# Minibinder design against a plasmid pRiA4b Orf3-like domain-containing protein

Target, from unclassified Flavobacteriaceae (possibly one domain of the protein): MIYRFRIVLDAEEDIFRDLELENRSTFEDLHNTIIQSFGLSGHEMATFYVTDDEWNQGEAIALTDMFDEPSRLMDQTTLNDIFTEEQKTALYIYDFLNMWTFFVTCVEEAESVSGVSYPHLVFSHGNVPDEAPPKQYEQADGKSSDLDHESWEDNGYPDDEWY

Starting minibinder: SARAARHAARREKYRPALERMHVLLNEYYRRHGRADNEVTYEEFLDAFDEFVDAKGGLVSPRIMLDFAQFMRARP

The predicted pose of the binder on its target:
């Protein structure tokens, strides 16, 4: 069995790739396929977040095991461990500074096609920009916007404190 | 002190990530005409430790992303 994914870059313009992977592929396989289909270097840190239907970030699936809080690892988590009839969406964030953000939707489950190699790029739309686009999806923005405004007006950024 | 020891241990544990994020942050500032905002690595580490401590002292992927956004937004 394979999963068909639509991977949409968070950008003002419509930029997406449709990918097919075997359902027992790992999240590391999906990460590498996203990187290749969008022409990114693949040398930066990355994470997936399992999300609800409103794209609220849930459990992280990290590329490396280096965090204090436990998380799943991409190379140890298969796609069918996460994507079910009730769980179709995730966020993928590449580069923790520039935050290339991608909306990941598992849109279909199907039988593999004889003679087709997986992973497989099915469709490509839009040109990928040279720099990470400004965030259009602002799930954390309500929180960040509040903090940014308060920081500017109340305290500034004193040498001895950041919050 | 216990605080200094905690910070030293955290900096060592996350060193590859912190070194890379520091480089990327100063590149971000230069790319956006904000070269006067560039920070030394030590200034970056001081900010990281204060940010993490204010958020409860544990490092997660979410905390790293929040810190990156916080640093980018500074004047």
């Amino acid at each position: 069995m394979i999963y068909r994914f639509r991977i949409v870059l968070d950008a003002e313009e419509d930029i997406f790739r449709d990918l097919e992977l075997e359902n027992r592929s790992t999240f590391e396989d999906l990460h590498n396929t996203i990187i290749q289909s969008f022409g990114l270097s693949g040398h930066e840190m990355a994470t997936f977040y399992v999300t609800d239907d409103e794209w609220n970030q849930g459990e992280a699936i990290a590329l490396t095991d280096m965090f204090d809080e436990p998380s799943r690892l991409m190379d140890q988590t298969t796609l069918n461990d996460i994507f079910t009839e009730e769980q179709k969406t995730a966020l993928y964030i590449y580069d923790f500074l520039n935050m290339w953000t991608f909306f990941v939707t598992c849109v279909e489950e199907a039988e593999s096609v004889s003679g087709v190699s997986y992973p497989h790029l099915v469709f490509s739309h839009g040109n990928v920009p040279d720099e990470a686009p400004p965030k259009q999806y602002e799930q954390a923005d309500g929180k960040s916007s509040d903090l940014d405004h308060e920081s500017w007006e109340d305290n500034g950024y004193p040498d001895d404190e950041w919050y | 002190s216990a605080r200094a020891a905690r910070h030293a241990a955290r900096r060592e544990k996350y060193r590859p990530a912190l070194e890379r994020m520091h480089v990327l942050l100063n590149e971000y500032y230069r790319r956006h005409g904000r070269a006067d905002n560039e920070v030394t690595y030590e200034e970056f580490l001081d900010a990281f430790d204060e940010f993490v401590d204010a958020k409860g002292g544990l490092v997660s992927p979410r905390i790293m992303l929040d810190f990156a956004q916080f640093m980018r937004a500074r004047p």

Every structure and effect on binding described here is computed, not measured.

## Trial 1

The binder replacements A17→D, L65→I and Q69→L hurt predicted binding severely. Originally, A17 rests against target M45 and M66, L65 against target Y49, I93, F96 and M99, and Q69 against target M99. The variant cannot be placed reliably, though a charge beside two methionines is a plausible liability. The starting sequence remains the working design.

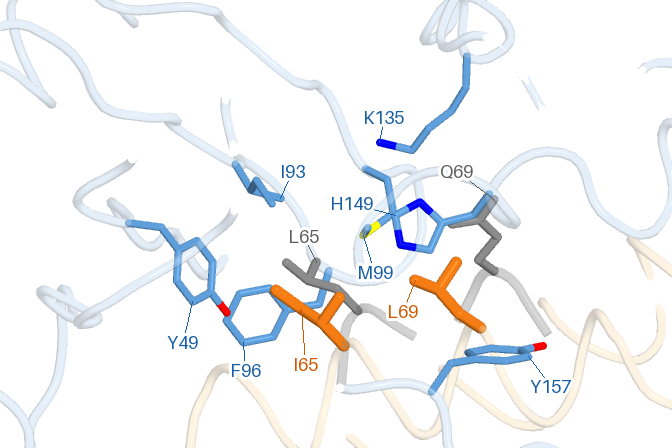
L65→I and Q69→L near target Y49, I93, F96 and M99, with old side chains gray, new ones orange and target residues blue. Dashes in these pictures mark polar contacts in a single prediction; the text goes by what most predictions agree on, which may be fewer bonds.

## Trial 2

Per the model, M64→F, D66→E and F70→A together probably enhance recognition of the target greatly. M64 touches only target F96, whereas F64 also reaches target M66 and F67, plausibly filling out a hydrophobic cluster. Binder position 66 has no stable contact either way, and position 70 trades packing on target Y157 for a graze of L147. The pose also moves, so credit is shared. All three carry forward.

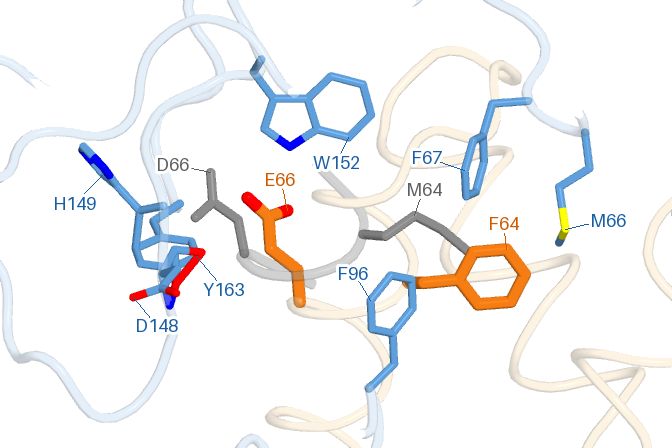
M64→F and D66→E, with target M66, F67 and F96.

## Trial 3

With G57→E, R62→L and E66→H, predicted engagement of the target wanes sharply. G57 only brushes target D68, and E66 has no lasting partner. R62 hydrogen-bonds to target Q57 through a side chain that leucine cannot imitate, and to target Y49 through its backbone. Losing the Q57 bond may matter, but no dependable pose emerges. The working design stands.

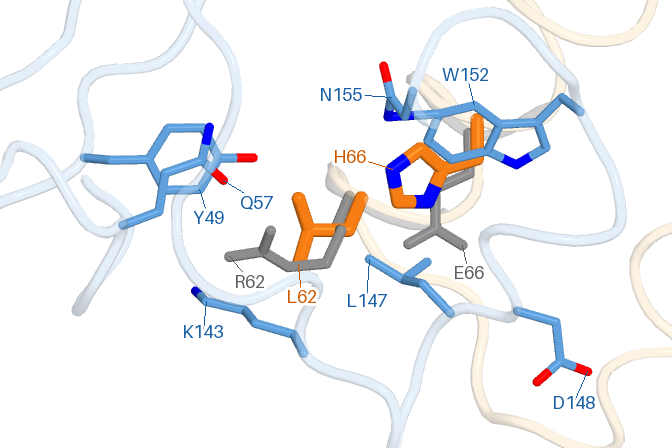
R62→L and E66→H, with target Y49, Q57 and L147.

## Trial 4

Next come Y14→N, A17→S and K55→I, and predicted affinity worsens greatly. Y14 packs against target M66 and F67 and hydrogen-bonds to M66 and D68. A17 touches target M45, and K55 skims target Y157. The variant's placement is uncertain, but losing the aromatic ring and making position 17 polar could both weaken hydrophobic packing. None is kept.

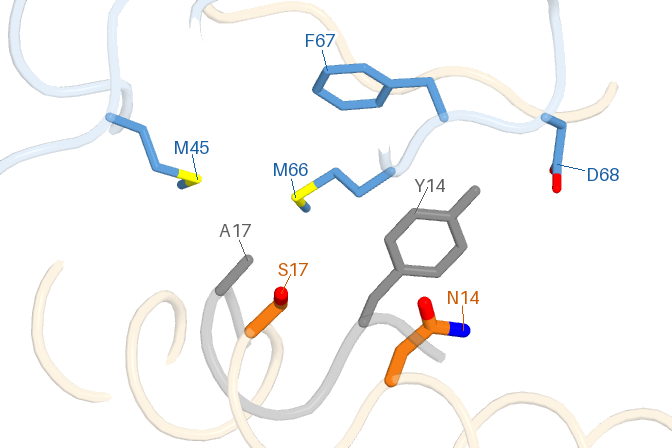
Y14→N and A17→S laid onto the earlier pose, with target M45, M66, F67 and D68.

## Trial 5

The combination M21→F, G56→F and Q69→M is predicted to hurt binding badly. In the working design, M21 meets target M45, Q69 lies against target M99 and L147, and G56 has no stable contact. Two added rings might crowd the fold or interface, but without a trustworthy pose this is conjecture. The set is dropped.

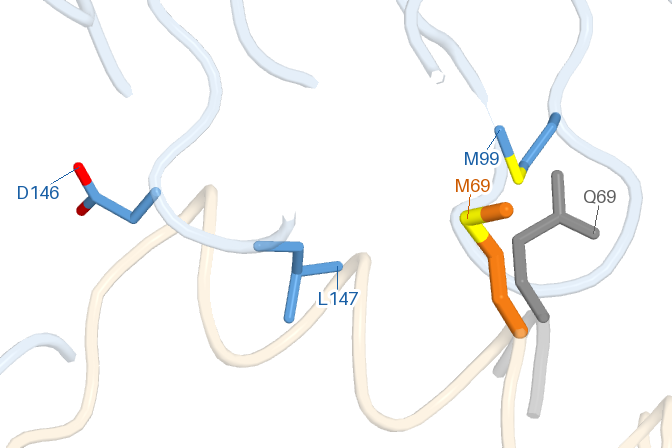
Q69→M, with target M99, D146 and L147.

## Trial 6

In the model, L24→R with G57→E probably impairs recognition severely. Position 24 exchanges packing on target L97 for salt bridges to target E44 and D95, while position 57 loses its faint contact with target D68. As the pose shifts, binder V59 and S60 engage target E69, and R31 loses its hydrogen bond to target N98.

The new salt bridges evidently do not ensure a gain. G57→E, shared with trial 3, may strain the loop or repel nearby target acids. Neither replacement is retained.

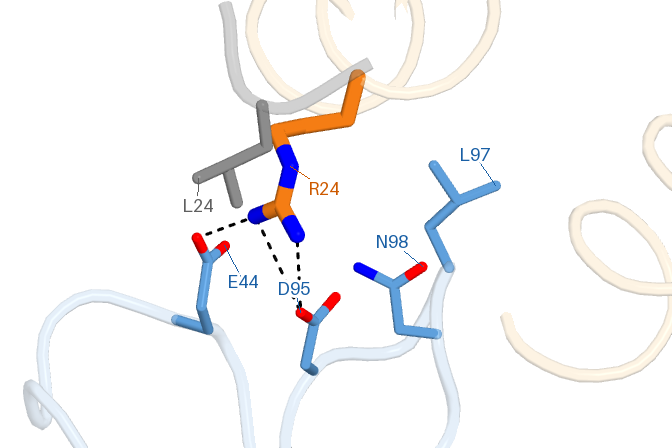
L24→R, with target E44, D95, L97 and N98.

## Trial 7

Modelled engagement by the K55→L, G57→Y variant falls steeply, and no credible pose is found. K55 and G57 merely graze target Y157 and D68, respectively, so lost contacts explain little. Glycine's backbone freedom may help the loop leading into helix 3. The working design is unchanged.

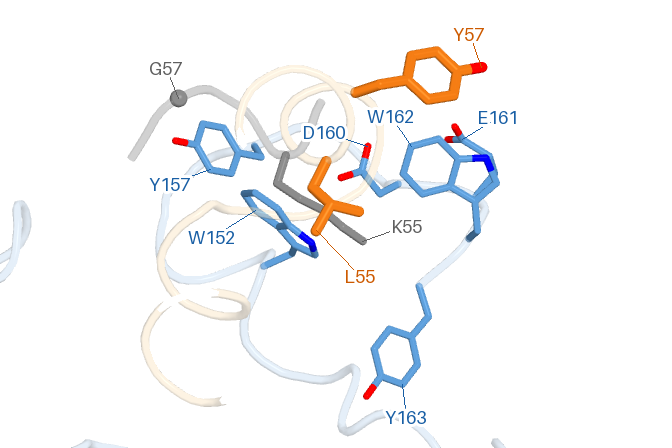
K55→L and G57→Y laid onto the earlier pose, with target W152, Y157 and W162.

## Trial 8

With V39→I and L58→K, predicted affinity improves. Position 39 has no consistent target contact before or after. K58 lies against target D68 and E69 as leucine does, though the pose shifts. A positive charge plausibly suits this acidic loop, but no salt bridge appears and neither replacement is tested alone. Both join the working design.

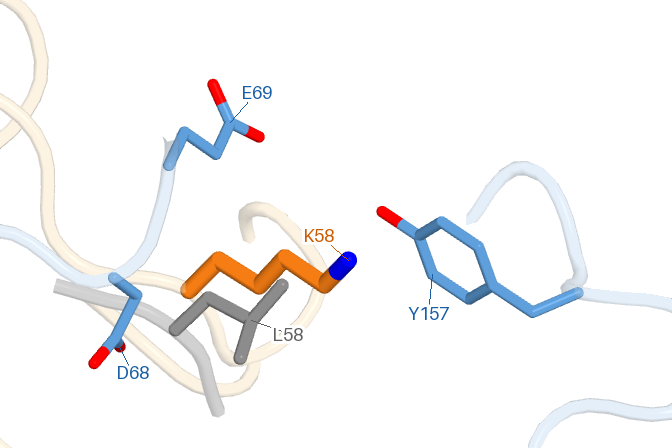
L58→K, with target D68 and E69.

## Trial 9

The L24→T, K58→R and Q69→H replacements do major harm to predicted binding. The original residues contact target L97, the D68–E69 pair and M99, respectively. Arginine preserves the charge, while threonine may be too short to reach L97. With no reliable placement, the cause stays unresolved, and all three are discarded.

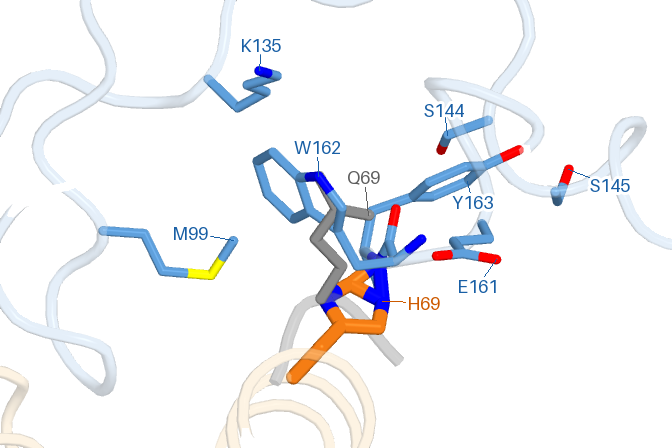
Q69→H, with target M99, K135 and S144.

## Trial 10

According to the model, F51→W, L65→K and Q69→M probably impair recognition heavily, leaving no convincing pose. F51 has no stable target contact, and Q69 touches target M99. L65 sits among target Y49, I93, F96 and M99, where burying a charged lysine is likely to be costly. The working design stays.

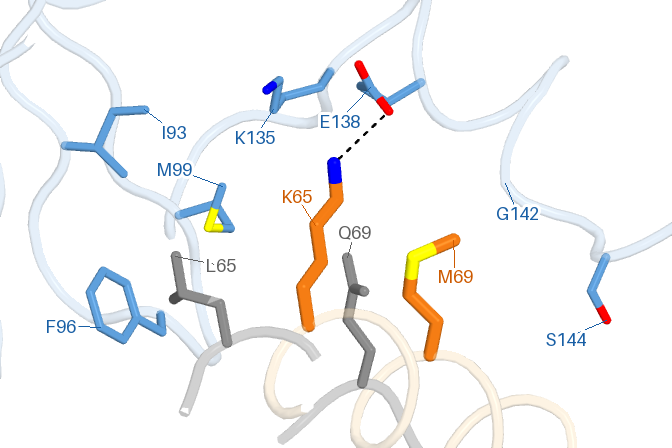
L65→K and Q69→M, with target I93, F96 and M99.

## Trial 11

After R20→N, F51→L and S60→V, computed engagement drops sharply. R20 forms a salt bridge with target E44, which neutral asparagine cannot reproduce. S60 just brushes target F67, and F51, lacking a steady target partner, may instead support the fold. The variant's pose is too uncertain to separate these effects, and it is set aside.

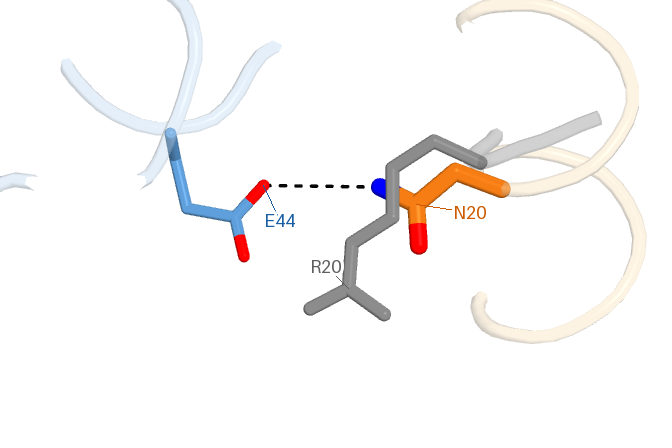
R20→N, with target E44.

## Trial 12

For H32→K and R72→H, expected affinity is much worse. H32 makes only glancing contact with target E131. R72 rests on target L97 and hydrogen-bonds to the backbone of L97 and N98. Histidine may lack the reach to do both, though no dependable pose confirms this. Neither carries forward.

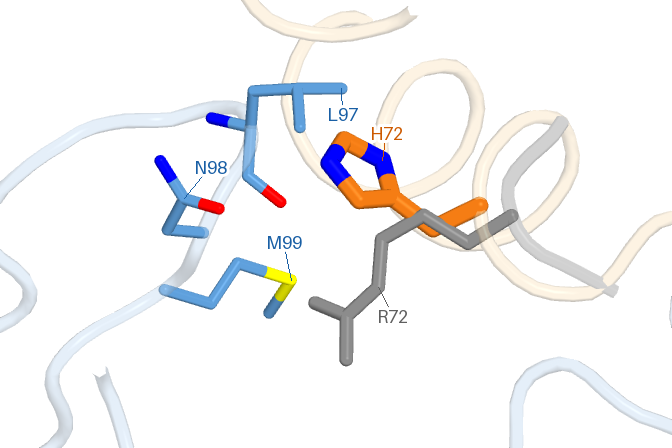
R72→H laid onto the earlier pose, with target L97, N98 and M99.

## Trial 13

Together, A17→I, L24→K and L65→M help predicted binding. I17 extends alanine's contact with target M45 to M66 and F67. K24 keeps the packing on target L97 and adds salt bridges to E44 and D95, a combination that R24 lacks in trial 6. M65 retains leucine's hydrophobic partners.

Elsewhere, binder K13 gains a hydrogen bond to the target M66 backbone, while Y14 loses its bonds to target D68 and M21 its packing on target M45. Fuller packing and charge pairing may outweigh these losses, though no replacement is isolated. All three enter the working design.

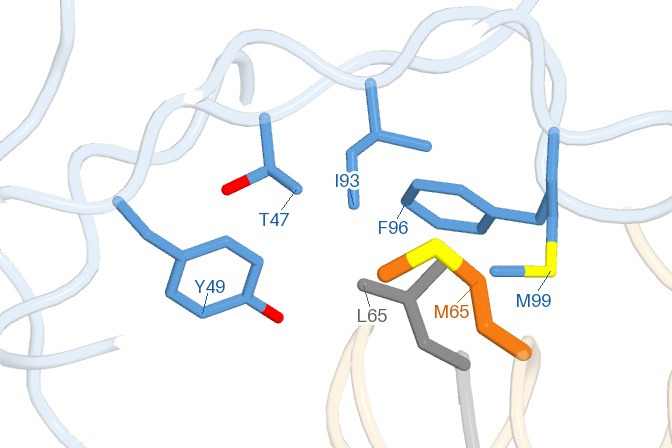
L65→M, with target Y49, I93, F96 and M99.

## Trial 14

Per the model, K24→Q, A35→E and M65→I probably leave recognition intact. Q24 swaps the salt bridges to target E44 and D95 for hydrogen bonds and still touches L97. I65 loses target Y49 but keeps I93, F96 and M99, and position 35 still has no stable contact.

The pose shifts, adding possibly compensating hydrogen bonds from binder Y14, R62 and R72 to target D68, Y49 and N98, respectively. Isoleucine at 65 thus seems tolerable here, despite trial 1. The working design is retained.

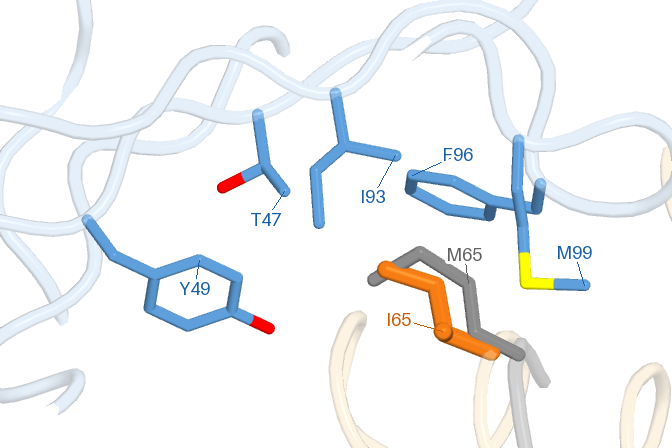
M65→I, with target Y49, I93, F96 and M99.

## Trial 15

Predicted engagement by the M21→F, R31→L, R72→N variant wanes greatly. L31 gives up arginine's salt bridge to target E131. F21 now packs against target L97, and N72 hydrogen-bonds to that residue's backbone instead of resting on it.

In the altered pose, binder Y28 meets target L97 and N98, and V59 meets target F67. However, K13 and Y14 lose their hydrogen bonds to target M66, and R20 its salt bridge to target E44. Losing polar anchors along helix 1 may explain the decline. The set is rejected.

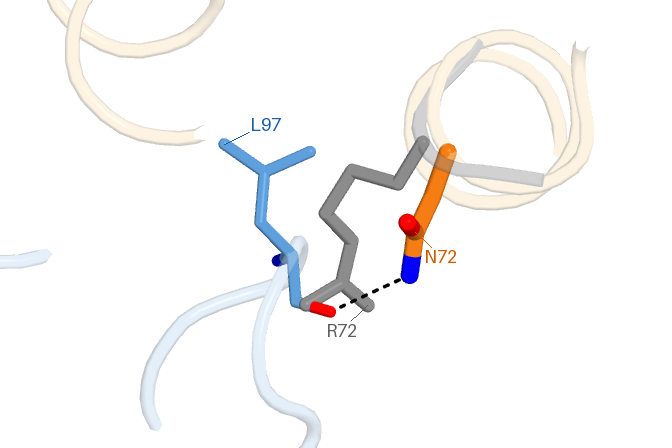
R72→N near target L97, with the old binder laid onto the new pose.

## Trial 16

With K24→Q and M65→I, predicted affinity is maintained. Q24 again hydrogen-bonds to target E44 and D95, and I65 again loses target Y49. The pose moves: binder Y14, K58 and R62 gain contacts with target D68, E69 and Y49, respectively, while I17 leaves target F67. The match with trial 14 suggests that A35→E matters little. The working design stays as it is.

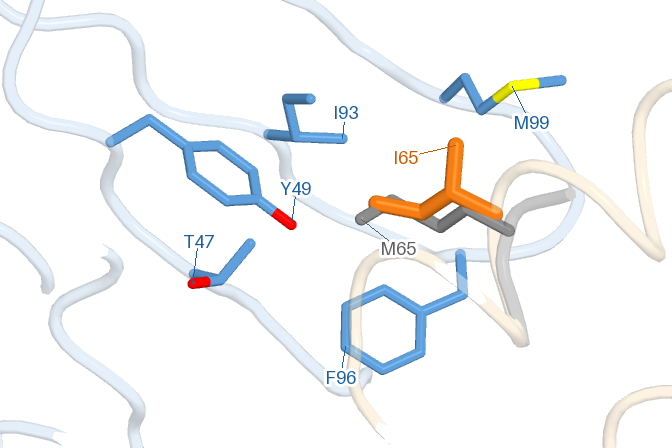
M65→I, with target T47, Y49, I93, F96 and M99.

## The resulting design

The best design overall comes from trial 13 and carries A17→I, L24→K, V39→I, L58→K, M64→F, L65→M, D66→E and F70→A. Its interface is modelled with confidence, and its predicted binding far exceeds that of the starting design.

Final sequence: SARAARHAARREKYRPILERMHVKLNEYYRRHGRADNEITYEEFLDAFDEFVDAKGGKVSPRIFMEFAQAMRARP

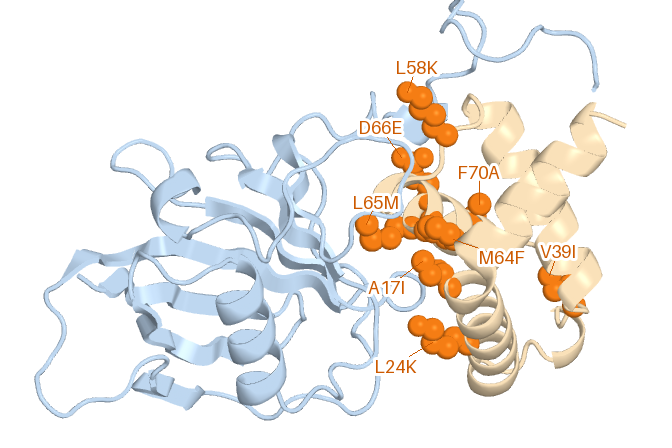
The final complex, with the target pale blue, the binder pale orange and side chains that differ from the start as orange spheres.

## What this target wants

The predictions favor a hydrophobic center. Binder Y14, I17, P61 and F64 cover the patch formed by target M45, M66, F67 and F96. Position 65 suits methionine, leucine or isoleucine against target I93, F96 and M99, while binder L25, A68 and R72 surround target L97.

Around this center, they favor basic side chains facing the target's acids: binder K13 and K58 at D68, R20 at E44, R31 at E131 and R62 at D146. Position 24 does best when it reaches target E44 and D95 while still packing on L97, as both lysine and glutamine do. The backbone of binder V59 also hydrogen-bonds to target D68.

The predictions argue against polar residues at binder position 17, lysine at 65, phenylalanine at 21, and replacing Y14, R20, R31, F51, K55, G57, R62, Q69 or R72. Each warning comes from replacements made in combination, so it marks a risk rather than an established individual effect.